The target is an SCP2 domain-containing protein from Triparma.

Target sequence: MSNVDAIFLKIKEALISSNGAKLTRKFPGSCKFIVDCKGSTKILRISLKAKPIVVETGGDAEEKSDLVVTCSDDTFVKLFDGSLKPQQAFVKKLIKIKGKMSLAMKLQAVVKGVRMYGTRAKL

Starting nanobody, numbered sequentially along the chain: QVQLQESGGGSVQAGGSLRLSCVASGSISSILSTDWYRQAPGKQRELVAGINIEGYTDYGDFVKGRFTISRDNAKNTVYLQMDSLKPEDTAVYYCAALVERGGEFGPEYWGHGTQVTVSS

All structures and effects on binding described here come from prediction, not from experiment.

The first variant is L32P/L98K. Binder Leu32, in CDR1, rests against target Gln87, and binder Leu98, in CDR3, against target Met101 and Met105. The pair underperforms the starting design badly in silico, and no reliable complex emerges. Proline may distort the loop, and lysine brings charge to a hydrophobic patch, so either could be responsible.

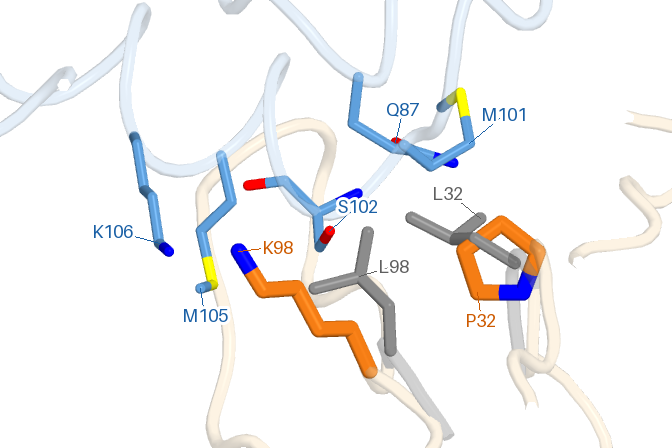
L32P/L98K overlaid on the earlier pose near target Gln87, Met101 and Met105, with old side chains gray, new ones orange and target residues blue. Only one of the repeated predictions is pictured each time, with dashes for its possible hydrogen bonds; the text counts only contacts that most of the models share.

In E54Q/F105W, the original Glu54 of CDR2 touches target Phe90 and forms a salt bridge with Lys93. Phe105 of CDR3 lies among target Pro86, Gln87, Phe90, Ile97, Met101, Ala104, Met105 and Gln108. This variant outperforms the start in silico and becomes the working design. Gln54 trades the salt bridge for hydrogen bonds to the target backbone at Phe90, Ile95 and Ile97, plausibly because an amide can donate hydrogen bonds where a carboxylate cannot. Trp105 occupies much the same largely hydrophobic site with a bigger ring. Binder Leu32 now meets Phe90, and Asn52 bonds to the Ile97 backbone. The two mutations share the credit.

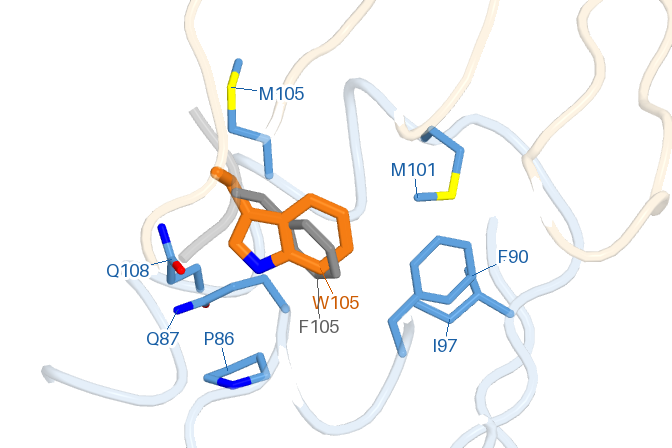
F105W among target Pro86, Gln87, Phe90, Ile97, Met101, Met105 and Gln108.

L32V/S33G shrinks two CDR1 residues, which touch target Phe90 and Met101 respectively. In silico, it underperforms the working design. Val32 only grazes the target, Gly33 makes no lasting contact, and binder Trp105 loses touch with Pro86 and Ile97. The smaller residues probably support this part of the interface less well.

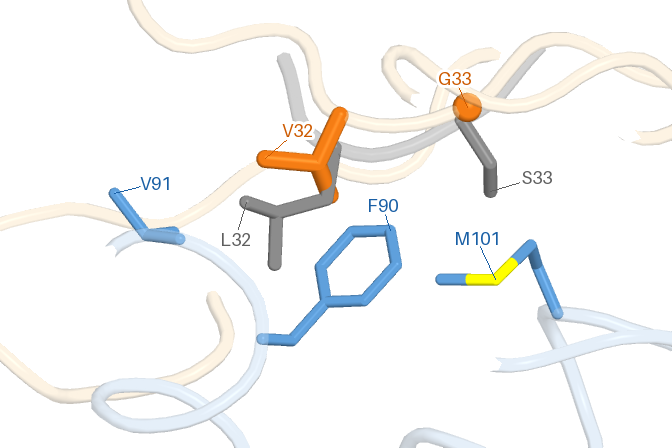
L32V/S33G beside target Phe90, Val91 and Met101.

L32V alone isolates the leucine that leans on target Phe90. It too underperforms in silico. Valine still reaches Phe90, but binder Trp105 loses the same two contacts, so that shift does not require the glycine. Leucine's extra length may suit the spacing better.

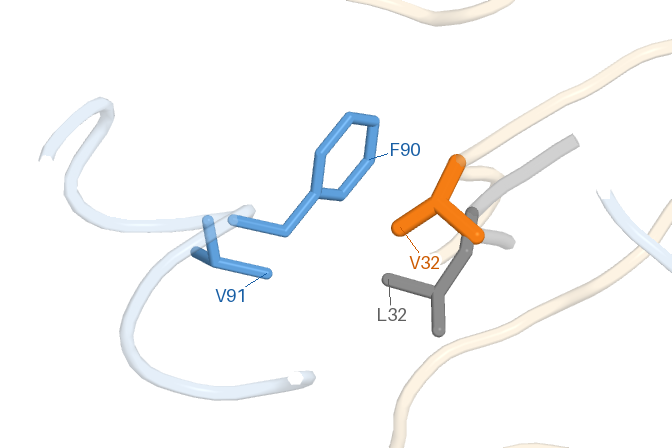
L32V next to target Phe90 and Val91.

S33L enlarges the binder serine that sits against target Met101. The result underperforms by a wide margin in silico, with no dependable placement on the target. Leucine is chemically a good partner for methionine, so lack of room is the likelier problem.

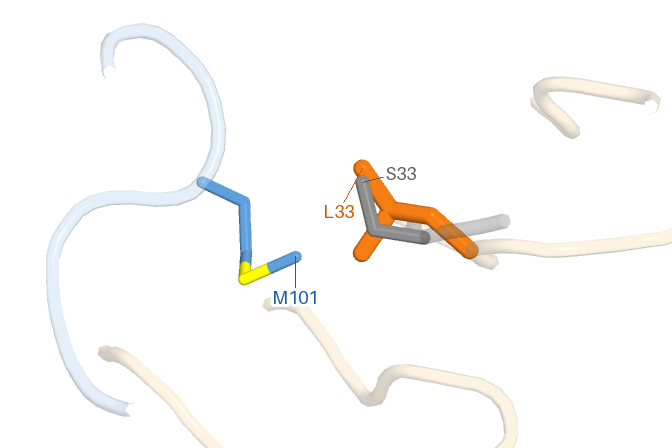
S33L facing target Met101.

N52W/G103D alters two loops. Asn52 of CDR2 touches target Phe90 and Met101 and bonds to the Ile97 backbone, while Gly103 of CDR3 just brushes Lys85 and Gln87. The variant severely underperforms in silico and has no trustworthy binding geometry. Tryptophan may be too large for the asparagine's niche, although the aspartate cannot be cleared.

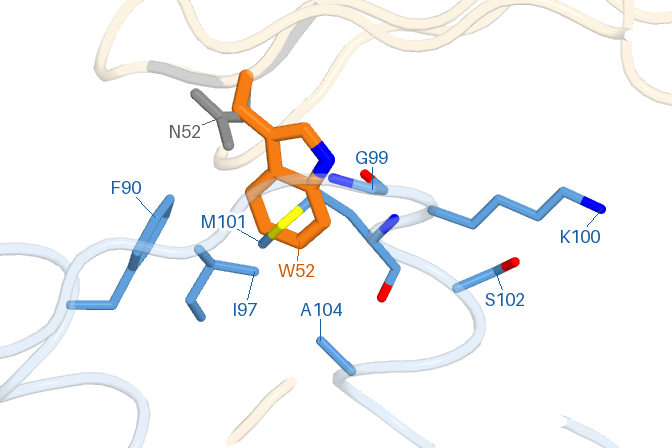
N52W superposed on the earlier pose, near target Phe90, Ile97 and Met101.

E108Y replaces a CDR3 glutamate that now scarcely reaches target Ser102. This single mutation outperforms the working design in silico and is carried forward. Tyr108 lies against target Ser102 and Met105 and hydrogen-bonds to the Ser102 backbone. Tyrosine seems to suit this helix because its ring can cover the methionine while its hydroxyl offers a polar partner.

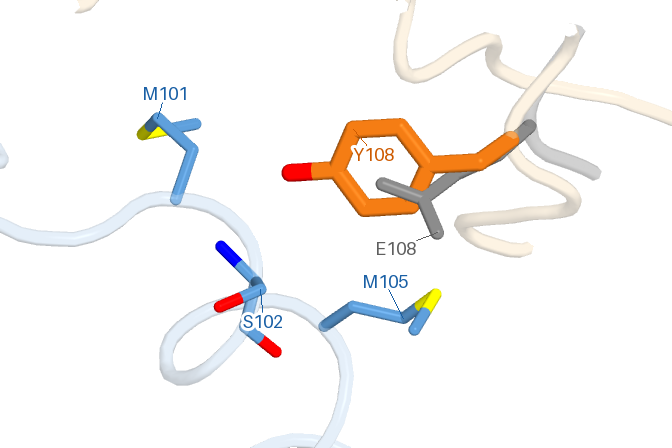
E108Y alongside target Met101, Ser102 and Met105.

Q54F/D58N changes the CDR2 glutamine that makes three bonds to the target backbone, along with an aspartate resting on target Gly99. It underperforms heavily in silico, leaving the pose unresolved. A phenyl ring cannot make the amide's hydrogen bonds, which is the likelier cause, though the milder D58N is not tested separately.

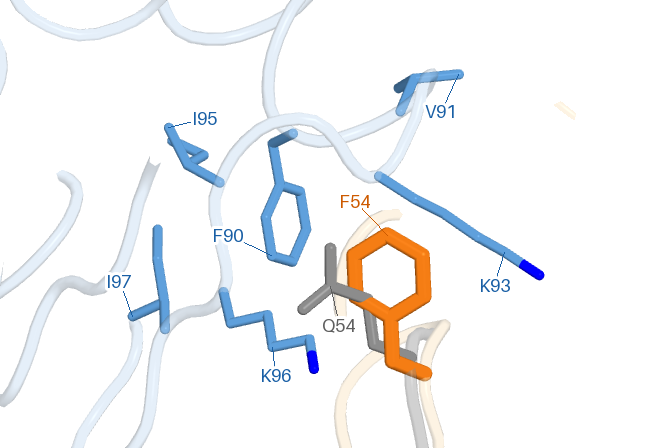
Q54F near target Phe90, Ile95 and Ile97.

In D35L/I53E, binder Asp35 has no consistent target contact, whereas Ile53 lies on target Phe90 and Val91. Here the design greatly underperforms in silico, and the model finds no convincing complex. Glutamate is probably a poor match for those nonpolar side chains, but D35L could also disturb the nanobody itself.

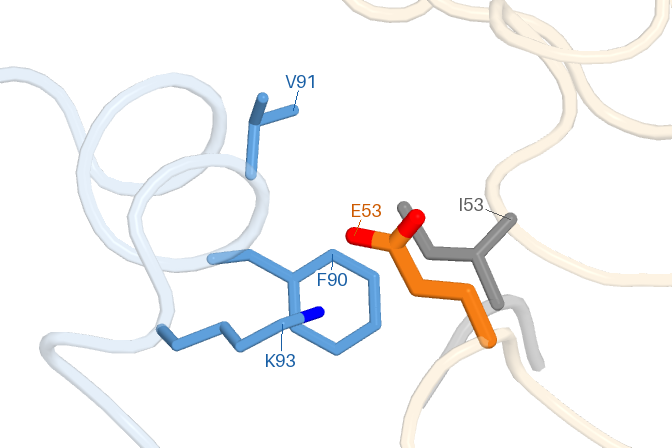
I53E beside target Phe90, Val91 and Lys93.

Y108D replaces the binder tyrosine covering target Ser102 and Met105. In silico, the variant underperforms dramatically and loses any well-defined pose. Aspartate is short and charged, and presumably cannot cover the methionine. Both acids seen at this position fare worse than tyrosine.

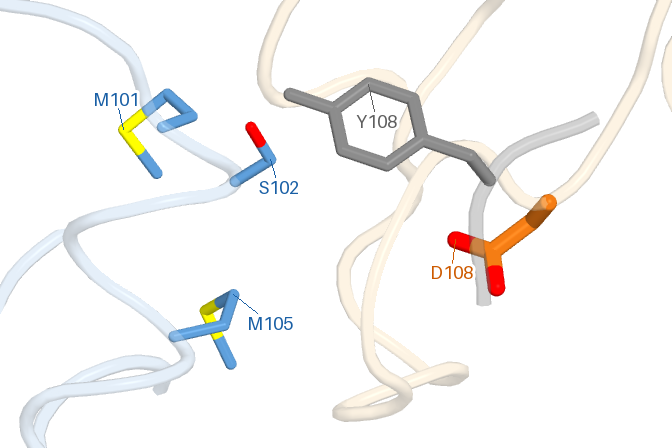
Y108D near target Met101, Ser102 and Met105.

Y56M/G103N concerns binder Tyr56, which lies along Lys96 and Lys98 on a target strand, and binder Gly103, whose backbone now bonds to Gln87. The variant roughly matches the working design in silico and is not adopted. Met56 keeps both lysine contacts, while Asn103 retains the backbone bond and touches Lys85. A long nonpolar side chain can apparently follow the lysines' carbon chains much as a ring does.

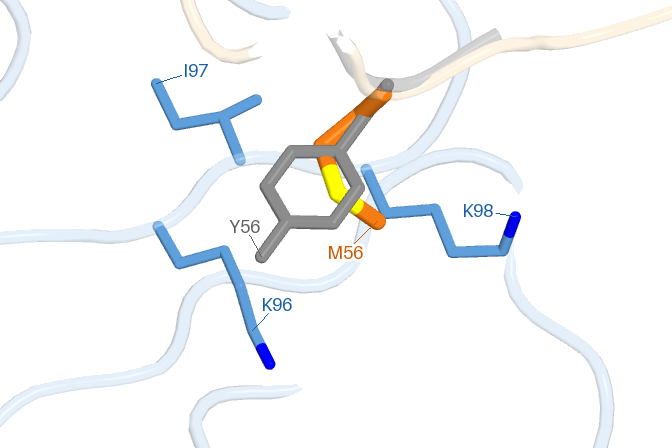
Y56M against target Lys96, Ile97 and Lys98.

L32F/Y56T enlarges the binder residue on target Phe90 and shortens the one on Lys96 and Lys98. The combination underperforms sharply in silico. Phe32 touches Gln87, Phe90 and Val91, but Thr56 reaches only Lys98, and binder Ile53 loses Val91. Crowding by the ring or the threonine's short reach may be at fault. Extra contacts at one position do not guarantee a better design.

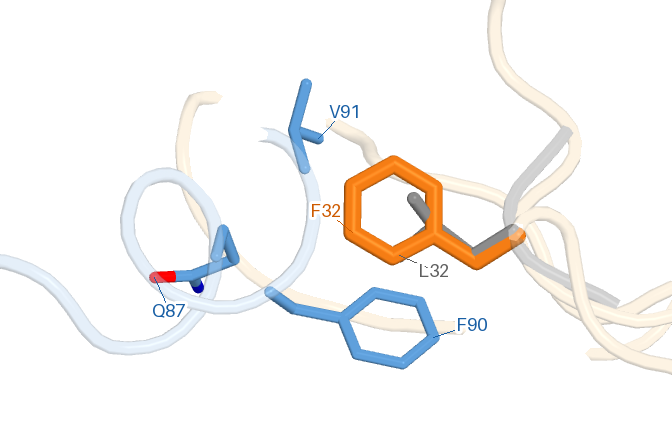
L32F among target Gln87, Phe90 and Val91.

E100S/G103S places two serines in CDR3, where Glu100 rests on target Gln87 and the Gly103 backbone bonds to that same residue. This pair outperforms the working design in silico and takes its place. Ser100 hydrogen-bonds to Gln87, and Ser103 touches Gln88. The backbones of binder Gly102 and Glu104 also bond to Gln87, and Glu104 gains a salt bridge with target Lys85. Small polar residues may let the loop settle around the start of this helix, though neither mutation is isolated.

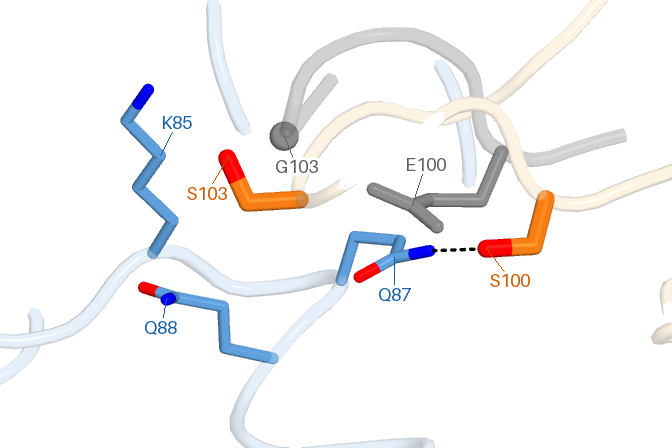
E100S/G103S near target Lys85, Gln87 and Gln88.

D58W/W105L changes binder Asp58, on target Gly99, and binder Trp105, now contacting Gln87, Phe90, Met101, Ala104 and Met105. In silico it performs about level with the working design, which is retained. Trp58 spreads across target Gly99, Lys100 and Met101. Leu105 touches target Pro86, Gln87, Ala104 and Gln108, giving up Phe90 and both methionines. Gains at one site may offset losses at the other, or both changes may be nearly neutral.

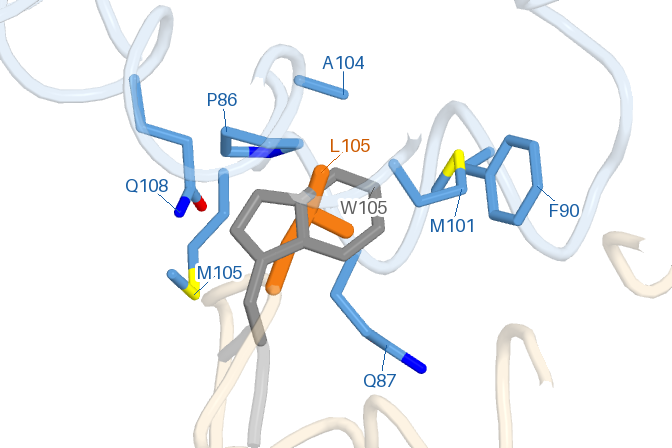
W105L among target Pro86, Gln87, Phe90, Met101, Ala104, Met105 and Gln108.

Q54M/W105N replaces the binder's backbone-bonding glutamine and the tryptophan in the target's hydrophobic site. It underperforms drastically in silico, without a credible docked arrangement. Methionine cannot reproduce the amide's bonds, and asparagine is small and polar for that site, so both mutations probably contribute.

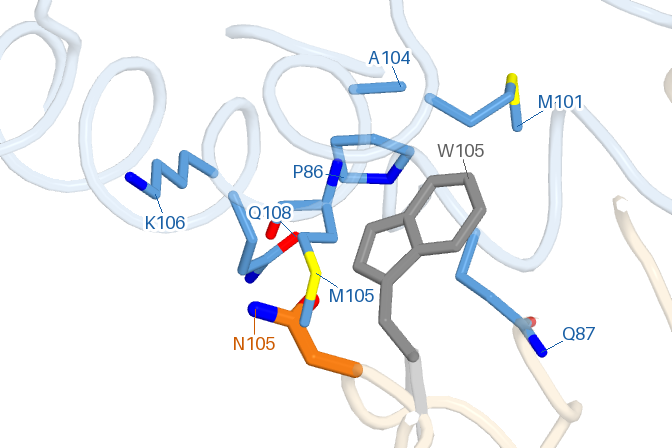
W105N overlaid on the earlier pose, near target Gln87, Met101, Ala104 and Met105.

The best design carries E54Q/E100S/G103S/F105W/E108Y. It far outperforms the starting nanobody in silico, and its interface is predicted with confidence.

Final sequence: QVQLQESGGGSVQAGGSLRLSCVASGSISSILSTDWYRQAPGKQRELVAGINIQGYTDYGDFVKGRFTISRDNAKNTVYLQMDSLKPEDTAVYYCAALVSRGSEWGPYYWGHGTQVTVSS

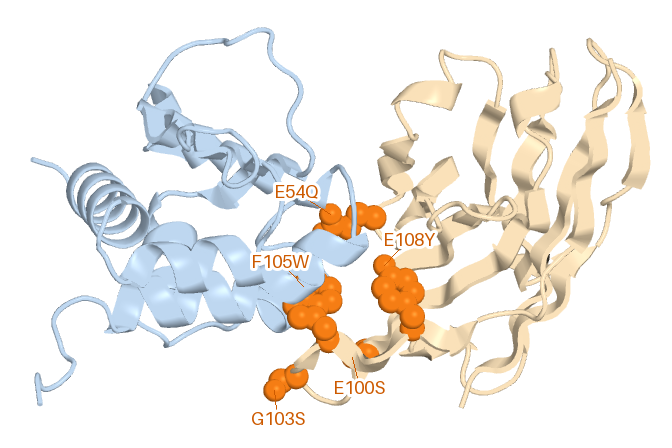
The final complex, with the target pale blue, the binder pale orange and side chains that differ from the start as orange spheres.

The predictions favor a binder that covers the target's hydrophobic surface at Phe90, Met101 and Met105. Binder position 105 does this with tryptophan, although leucine is tolerated alongside D58W. Leu32, Ile53 and Leu98 surround it, and Tyr108 extends the cover with the clearest gain from a single mutation. At the polar margins, the predictions favor amides at binder positions 52 and 54 to bond with exposed target backbone, and serines at 100 and 103 beside target Gln87 and Gln88. Position 56 appears to need enough length to lie along target Lys96 and Lys98, as tyrosine and methionine do.

The predictions argue against leucine at binder position 33, valine at 32 and acids at 108. Less certainly, because the mutations come in pairs, they discourage charge at 53 or 98, bulk at 52, nonpolar residues at 54 and a small polar residue at 105.